Researcher: The target is a DUF930 domain-containing protein from Hyphomicrobiales, possibly a single domain of it. Its site combines helices, strands and loops, with charged side chains set among hydrophobic ones. The binder is an 87-residue minibinder with two helices joined by a loop.

Target sequence: MIRPTEMLSGKTLADPRSRQARADLATFASDERMVQLCNLEAMDQIRRWRADFQPERVVPYATAEERVRGTTIAADGAAFRSRKNWYNLKFKCQLAQDGESVIGFEFLVGDPVAREKWDELGLPAVH

Starting binder: SREELREYTRRILEKYERILDFAQRRLDKYDASKSGQPEEFEEAAIEILTHMRQLIEELLAVVEDPEQRERLRSLHRQITAMLERLQ

Structure prediction before any mutation:
């Protein structure tokens, strides 16, 4: 597990170019808002970790359901899509007590998801 | 083989039924609150549901088991209704 010391999603959301993302977050129900913040943090952390990755979508339940306990989200069977491929992802995300910001994050980027598994997991291809 | 198809279809049904149950509850929650659905939720849901419906249609062309066929048709109707709500 990679455990960054700097959280990135807050900076991304403060950017003037993120108006739509902020608007979307304001309309999510609180439990879904927490998951979406963690997905944003995951994408930002993966992009910073390796520039080859350009994550565009995270599915936190690809091979196992994510678990929400208070303000902690554990996604042991997530996947993310980058450059027309899906990759296995595991992350643990800690949000602040009000659920409005990420204060801790750790992740592991796994192997590519085999293409013959995408349909079974509900992971759409991009074309 | 027929047995491989039945097992594959079983895994698809199990997974897709859970995804749709989850998505349906979220859509109902947003409708009840009079909030529009968030744009990112709509984009992701449309992409995923369209993909799932296409696979269901392919399975309906080949699956013989009556119980599996009934479940596939039910998912197809649910997905179609959800896509109409999302546009």
């Amino acid at each position: 597990m990679i455990r960054p010391t700097e959280m990135l999603s807050g900076k991304t959301l403060a950017d003037p170019r993120s108006r739509q993302a902020r608007a979307d977050l304001a309309t999510f129900a609180s439990d879904e808002r927490m998951v979406q913040l963690c997905n944003l943090e995951a994408m930002d952390q993966i992009r910073r970790w390796r520039a080859d990755f350009q994550p565009e979508r995270v599915v936190p339940y690809a091979t196992a359901e994510e678990r929400v306990r208070g303000t902690t989200i554990a996604a042991d069977g997530a996947a993310f899509r980058s450059r027309k491929n899906w990759y296995n992802l595991k992350f643990k995300c800690q949000l602040a007590q009000d659920g409005e910001s990420v204060i801790g994050f750790e992740f592991l980027v796994g192997d590519p998801v085999a293409r013959e598994k995408w349909d079974e997991l509900g992971l759409p291809a991009v074309h | 083989s027929r047995e491989e198809l039945r097992e594959y279809t079983r895994r698809i049904l199990e997974k897709y039924e859970r995804i749709l149950d989850f998505a349906q509850r979220r859509l109902d929650k947003y409708d009840a609150s009079k909030s529009g659905q968030p744009e990112e939720f709509e984009e992701a849901a449309i992409e995923i549901l369209t993909h799932m419906r296409q696979l269901i249609e392919e399975l309906l062309a080949v699956v013989e088991d009556p119980e599996q066929r009934e479940r596939l048709r039910s998912l197809h109707r649910q997905i179609t209704a959800m896509l109409e709500r999302l546009q």

How should I read the comparisons?

Modeller: All structures and binding effects here are predictions, and none of these binders has been made or assayed. Every change is to the binder. Each mutant is compared with the template, meaning the best design so far, and its changes carry forward only if it becomes the new template.

Researcher: Ala44, in the second helix, just grazes target Arg57. What happens with Ala44 to Asp?

Modeller: The mutant underperforms in silico, and has no reliable placement on the target. An acid beside an arginine can form a salt bridge, but this short side chain may lose its surrounding water without reaching a good pairing geometry. Aspartate is also a poorer helix former than alanine.

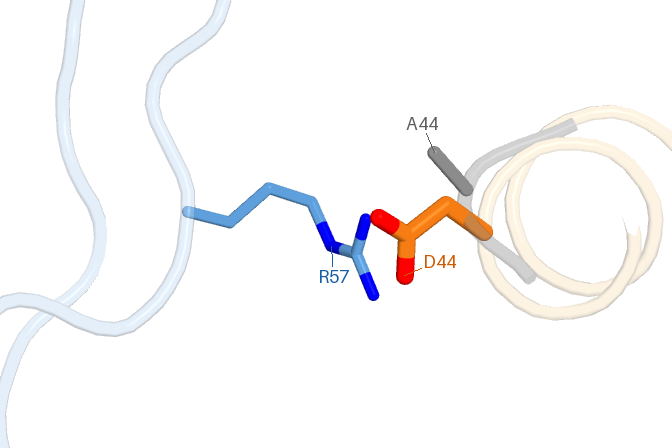
Ala44 to Asp near target Arg57, overlaid on the template's pose, with the old side chain gray, the new one orange and target residues blue. Each close-up shows one of several predicted models, with close polar atoms joined by dashes; the discussion ignores those that don't recur across predictions.

Researcher: Binder Lys15 hydrogen-bonds to the backbone of target Tyr61 and Ala62 and rests against target Leu121, while binder Leu55 meets target Asp119. What about Lys15 to Met with Leu55 to Phe?

Modeller: That pair is computed to be unfavorable, and its binding geometry is uncertain. Methionine has no amino group to donate those hydrogen bonds, and phenylalanine may be too bulky for its position. Either change could be responsible.

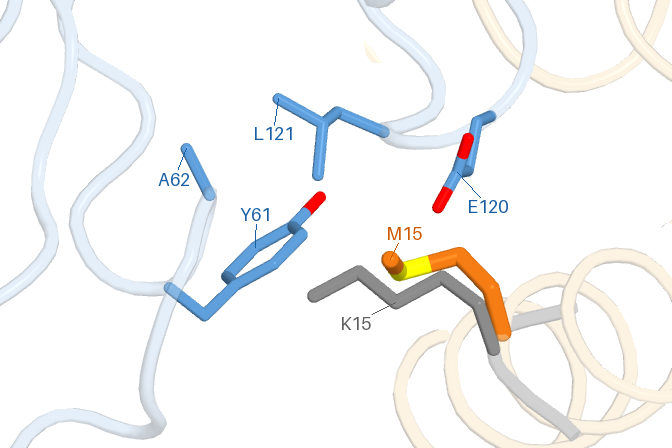
Lys15 to Met, overlaid on the template's pose, with target Tyr61, Ala62, Glu120 and Leu121.

Researcher: Take Tyr16 to His, Glu39 to Phe and Phe41 to Tyr together. What do the originals touch, and how does the mutant fare?

Modeller: Tyr16 hydrogen-bonds to the backbone of target Asp119. Glu39 lies against target Gln20 and bonds through its own backbone to target Asp24, and Phe41 contacts target Phe28. The mutant underperforms in silico, with no dependable pose. Histidine may fall short of the bond that tyrosine makes, but the three effects cannot be separated.

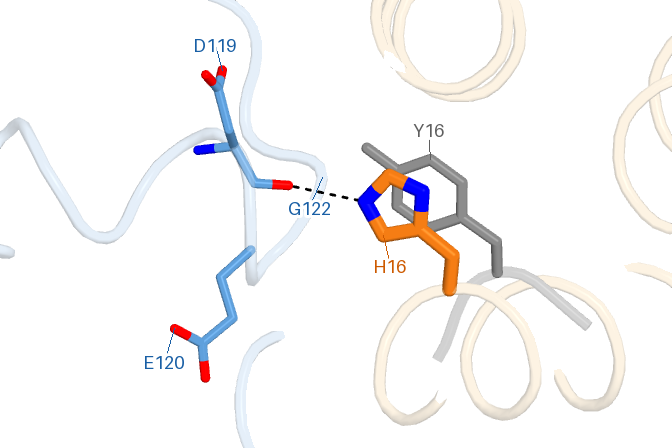
Tyr16 to His beside target Asp119, Glu120 and Gly122.

Researcher: In the first helix, Phe22 only brushes target Glu66. How does Phe22 to Arg compare?

Modeller: It outperforms the template in silico by a wide margin and takes its place. Arg22 lies against target Tyr61 and forms a salt bridge with target Glu66. Arginine probably suits this spot because its long chain and flat guanidinium can cover an aromatic ring while also offering the neighboring acid a positive charge, which phenylalanine lacks.

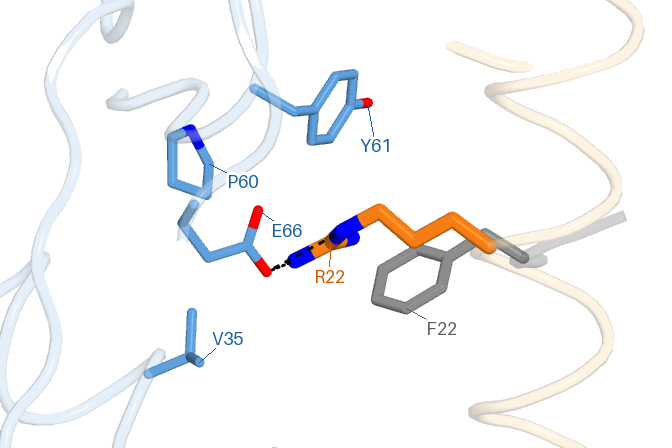
Phe22 to Arg among target Val35, Pro60, Tyr61 and Glu66.

Researcher: Glu47, in the second helix, forms salt bridges with target Arg57 and Arg81 and touches target Pro124. What does Glu47 to Ile do?

Modeller: It is computed to be strongly unfavorable, and no trustworthy pose emerges. Isoleucine could in principle cover a proline, but it likely leaves the two arginines without their shared counter-charge.

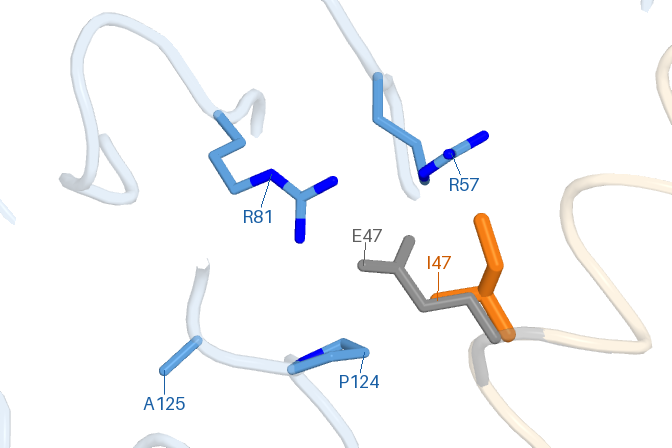
Glu47 to Ile, overlaid on the template's pose, with target Arg57, Arg81, Pro124 and Ala125.

Researcher: And Glu47 to Asn, facing those same arginines?

Modeller: This mutant also underperforms heavily in silico, again without a settled pose. Asparagine is polar, but shorter than glutamate and neutral. Together, the two replacements suggest that the position needs a negative charge with enough reach.

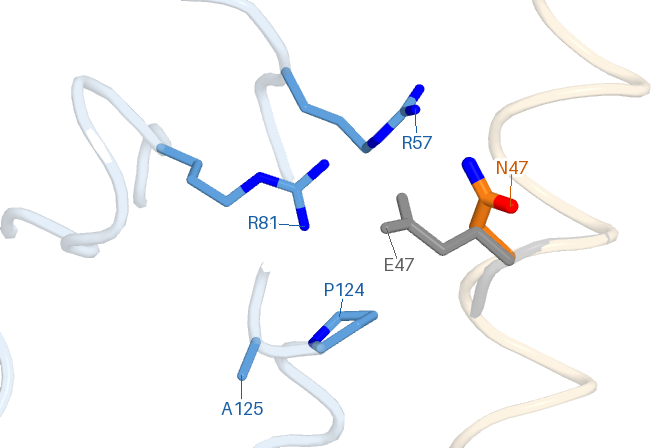
Glu47 to Asn, overlaid on the template's pose, with target Arg57, Arg81, Pro124 and Ala125.

Researcher: In the binder's loop, Glu39 now holds target Asp24 only through a backbone hydrogen bond. What about Glu39 to Ser?

Modeller: The change is computed to be favorable and joins the template. Ser39 sits against target Asp24 and hydrogen-bonds to it through its side chain, although binder Glu40 loses its backbone bond to that residue. A small hydroxyl donor plausibly suits the aspartate better than another acid does, at least in this version of the loop.

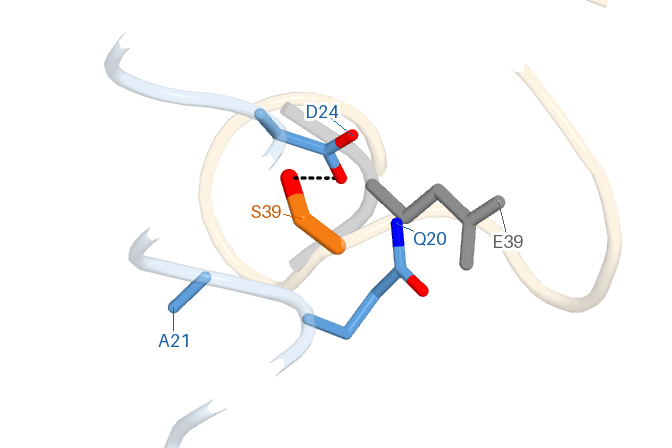
Glu39 to Ser near target Gln20, Ala21 and Asp24, with the old binder overlaid on the new pose.

Researcher: With Tyr16 bonded to the backbone of target Asp119 and Ser39 to target Asp24, what follows from Tyr16 to Phe plus Ser39 to Glu?

Modeller: In silico, the mutant underperforms. Phe16 has no hydroxyl and only skims target Asp119, Glu120 and Gly122, while Glu39 returns to a backbone bond with target Asp24. Binder His51 also loses its hydrogen bond to target Asp119. Undoing the serine probably explains some of the decline, so the cost of the tyrosine change alone is unclear.

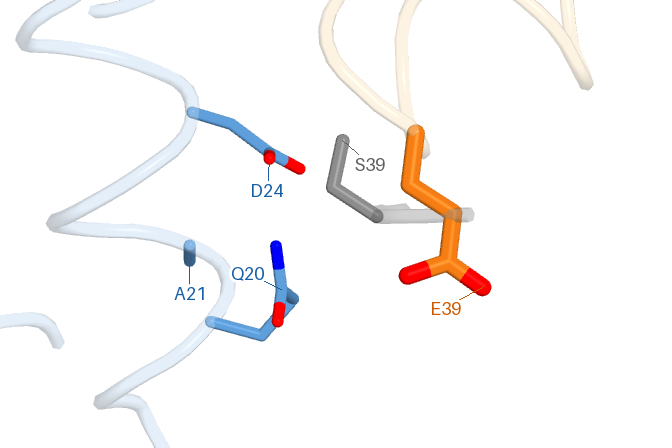
Ser39 to Glu beside target Gln20, Ala21 and Asp24.

Researcher: Binder Arg11 forms a salt bridge with target Glu120, Ser39 bonds to target Asp24, and Glu40 hardly reaches target Arg57. How about Arg11 to Asn, Ser39 to Lys and Glu40 to Trp?

Modeller: The combination is computed to be highly unfavorable. Asn11 has no lasting contact, and Lys39 keeps only a backbone bond to target Asp24. Trp40 settles against target Ala21 and Leu25, but binder Phe41 loses contact with target Leu25 and Gln36. The missing salt bridge and a disturbed loop may outweigh whatever the tryptophan adds.

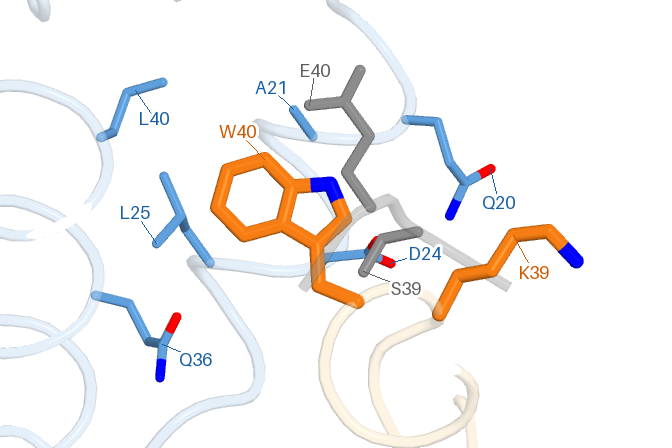
Glu40 to Trp and Ser39 to Lys, with target Gln20, Ala21, Asp24, Leu25, Gln36 and Leu40.

Researcher: Binder Asp28 is a loop residue with no persistent target contact. Does Asp28 to Phe matter?

Modeller: It is computed to be neutral, so the template stays. The new ring finds no steady partner either, which suggests that extra hydrophobic surface does little unless it meets the target.

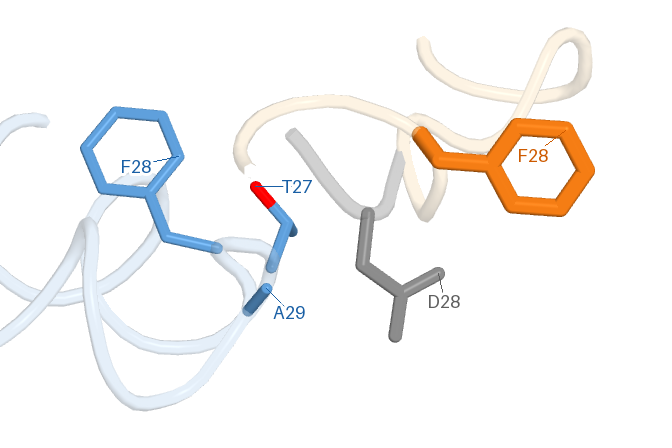
Binder Asp28 to Phe near target Thr27, Phe28 and Ala29.

Researcher: Binder Pro38 also lacks a stable contact in this template. And Pro38 to His?

Modeller: The mutant performs about level in silico and is not kept. His38 does not engage the target, and the loop apparently can do without proline's rigidity here.

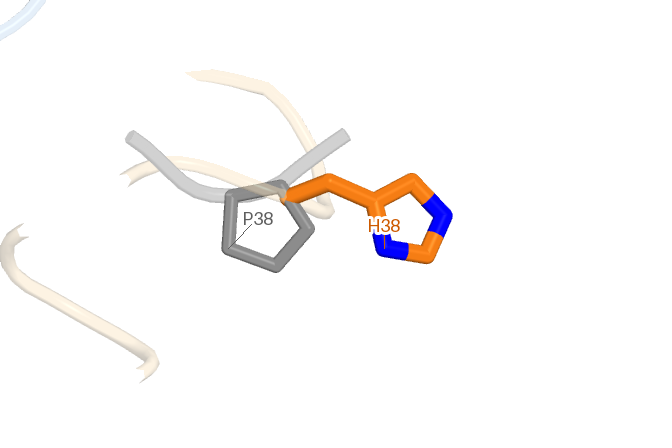
Pro38 to His, with no target residue close enough to draw.

Researcher: Leu55, in the second helix, rests on target Asp119. What about Leu55 to Val?

Modeller: Valine outperforms leucine in silico and is carried forward. It still touches target Asp119. Elsewhere, binder Tyr30 gains contact with target Thr27, and binder Glu58 comes near the like charge of target Asp119. A smaller side chain may let the helix settle differently, but these contacts do not clearly explain the gain.

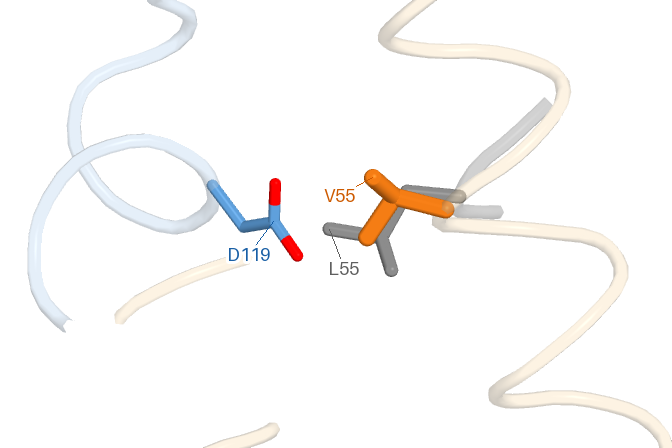
Leu55 to Val beside target Asp119.

Researcher: Tyr30 now lies against target Thr27 and Phe28, and Glu40 still only grazes target Arg57. How do Tyr30 to Arg and Glu40 to Ile fare?

Modeller: Together they are computed to be favorable, and both enter the template. Arg30 keeps contact with target Phe28 and forms a salt bridge with target Glu32, while binder Arg26 loses its own bridge to that acid. Ile40 makes only glancing contact with target Leu40 and Arg57. Removing an acid and adding a base may suit this acidic region, though neither change can be credited alone.

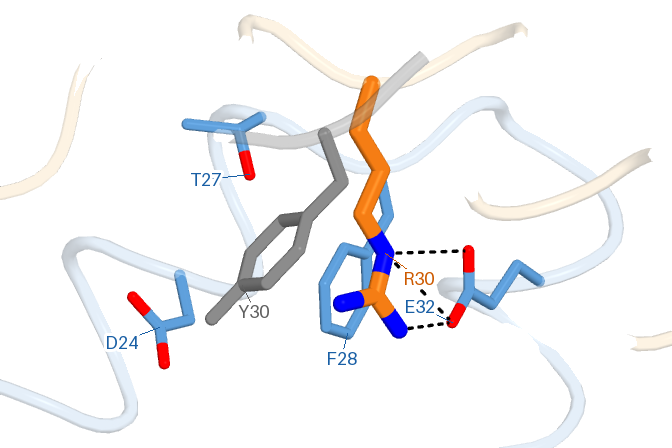
Tyr30 to Arg with target Asp24, Thr27, Phe28 and Glu32.

Researcher: Ile12, in the first helix, leans on target Glu120. What happens with Ile12 to Lys?

Modeller: It underperforms markedly in silico. Lys12 still touches target Glu120 and hydrogen-bonds to its backbone, but binder Arg11 loses its salt bridge there, and binder Tyr16 loses its bond to target Asp119. The lysine seems to compete with its neighbors for an acidic patch that already has partners.

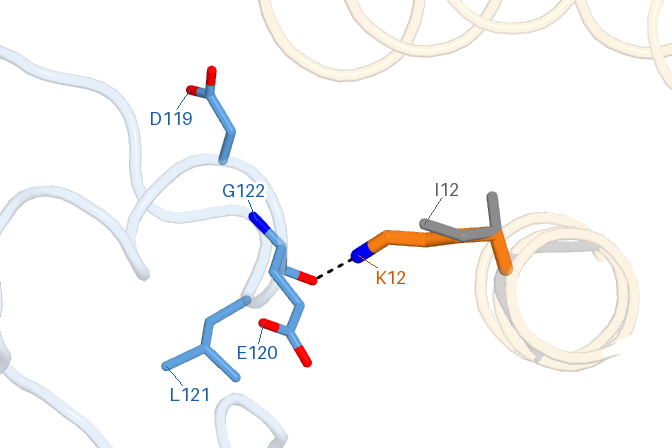
Ile12 to Lys near target Asp119, Glu120, Leu121 and Gly122, with the old binder overlaid on the new pose.

Researcher: Binder Arg26 touches target Glu32, Arg30 engages target Phe28 and Glu32, and Glu42 sits close to the like charge of target Asp24. What about Arg26 to Gly, Arg30 to Tyr and Glu42 to Ile?

Modeller: This mutant outperforms the template in silico and replaces it. Gly26 makes a backbone-to-backbone hydrogen bond with target Ala29, Ile42 covers target Asp24 and Phe28, and Tyr30 makes only light contact. Binder Leu27 now reaches target Phe28, and binder Ser35 bonds to target Gln20 and Asp24. Removing a bulky side chain and a charge repulsion may let the surfaces approach more closely, but each change's share is unknown.

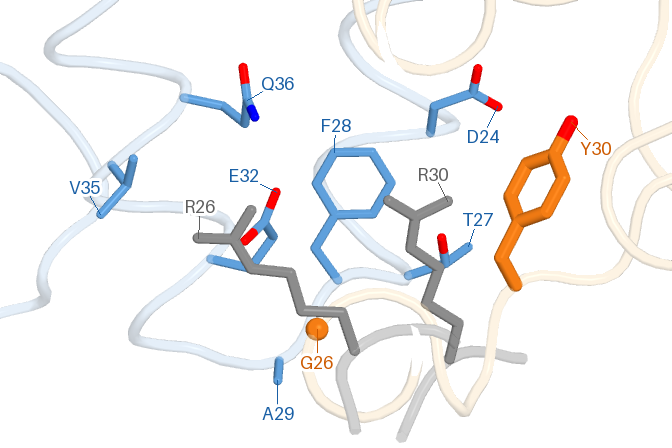
Arg26 to Gly and Arg30 to Tyr, with target residues including Asp24, Thr27, Phe28, Ala29 and Glu32.

Researcher: His51 hydrogen-bonds to target Asp119 and lies against it, as well as target Gly122 and Pro124. How does His51 to Val do?

Modeller: The computed outcome is essentially unchanged, and histidine stays. Val51 retains only the contact with target Pro124. The hydrogen bond may therefore add little overall, perhaps because water can satisfy the aspartate equally well.

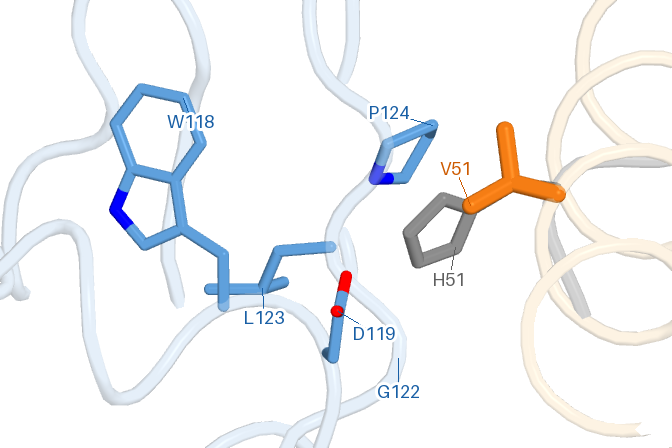
His51 to Val with target Trp118, Asp119, Gly122, Leu123 and Pro124.

Researcher: Phe41 nestles among target Ala21, Leu25, Phe28 and Gln36. And Phe41 to Leu?

Modeller: Leucine roughly matches phenylalanine in silico, leaving the template as it is. It loses target Gln36 but keeps the hydrophobic partners, so this patch probably asks for nonpolar bulk without requiring an aromatic ring.

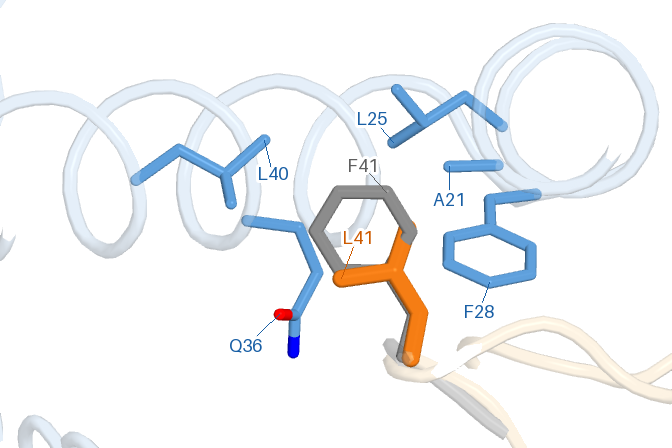
Phe41 to Leu among target Ala21, Leu25, Phe28, Gln36 and Leu40.

Researcher: Ser39 now touches target Gln20 and Ala21 and bonds to target Asp24 through both backbone and side chain. Binder Glu43 just brushes target Arg57. What about Ser39 to Glu with Glu43 to Lys?

Modeller: The pair is computed to be neutral and is not adopted. Glu39 keeps target Gln20 and Ala21 but loses the bonds to target Asp24, and Lys43 remains marginal. Serine may matter less in this template, or the lysine may offset the added negative charge.

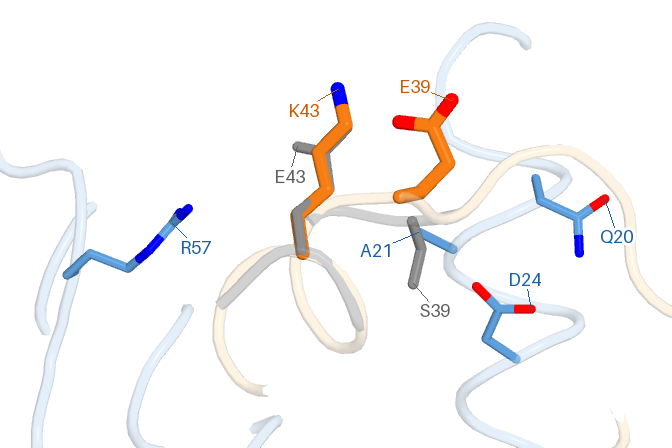
Ser39 to Glu and Glu43 to Lys, with target Gln20, Ala21, Asp24 and Arg57.

Researcher: Binder Arg25 scarcely meets target Ala29, much like Glu43 with target Arg57. What do Arg25 to Glu and Glu43 to Phe give?

Modeller: A near tie in silico, so neither is kept. Both new side chains stay at the fringe of the interface, which probably explains the tolerance, although binder Arg18 gains a contact with target Glu65.

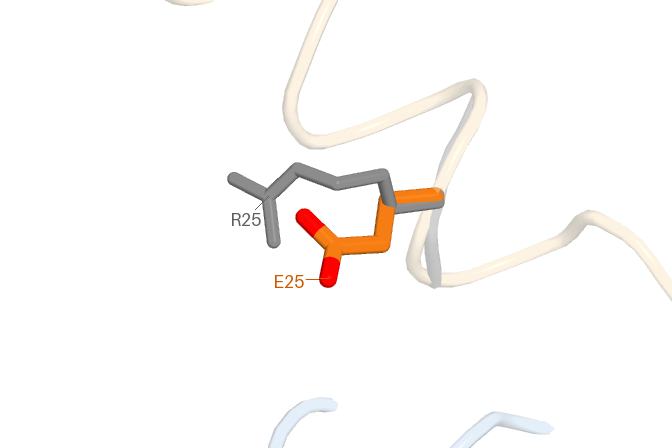
Arg25 to Glu, with no target residue close enough to draw.

Researcher: Which design is best overall?

Modeller: The one carrying Phe22 to Arg, Arg26 to Gly, Glu39 to Ser, Glu40 to Ile, Glu42 to Ile and Leu55 to Val, with position 30 back at tyrosine. It far outperforms the starting binder in silico, and its interface is predicted with confidence.

Final binder: SREELREYTRRILEKYERILDRAQRGLDKYDASKSGQPSIFIEAAIEILTHMRQVIEELLAVVEDPEQRERLRSLHRQITAMLERLQ

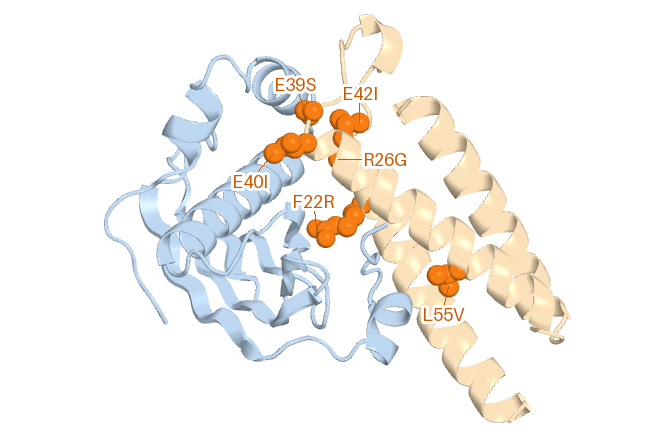
The whole final complex, with the target pale blue, the binder pale orange and side chains that differ from the start as orange spheres.

Researcher: So what does this target want from a binder?

Modeller: The predictions most clearly favor two well-placed charges: arginine at binder position 22, against target Tyr61 and Glu66, and glutamate at 47, pairing with target Arg57 and Arg81. They also favor keeping binder Arg11, Ile12 and Tyr16 around target Asp119 and Glu120, and binder Lys15 as a donor to the target backbone, although of those only Ile12 is changed on its own.

Around target Asp24 and Phe28, they favor a small hydrogen-bonding residue at 39, though not in every context, and a sizeable hydrophobic one at 41. Glycine at 26 and isoleucine at 40 and 42 are favored as parts of combined changes, and valine is preferred to leucine at 55. Binder positions 25, 28, 38, 43 and 51 tolerate the replacements considered. The predictions argue against a neutral residue at 47, aspartate at 44 and lysine at 12. A nearby opposite charge on the target is not reason enough to add a charge, especially when the binder already supplies its partner.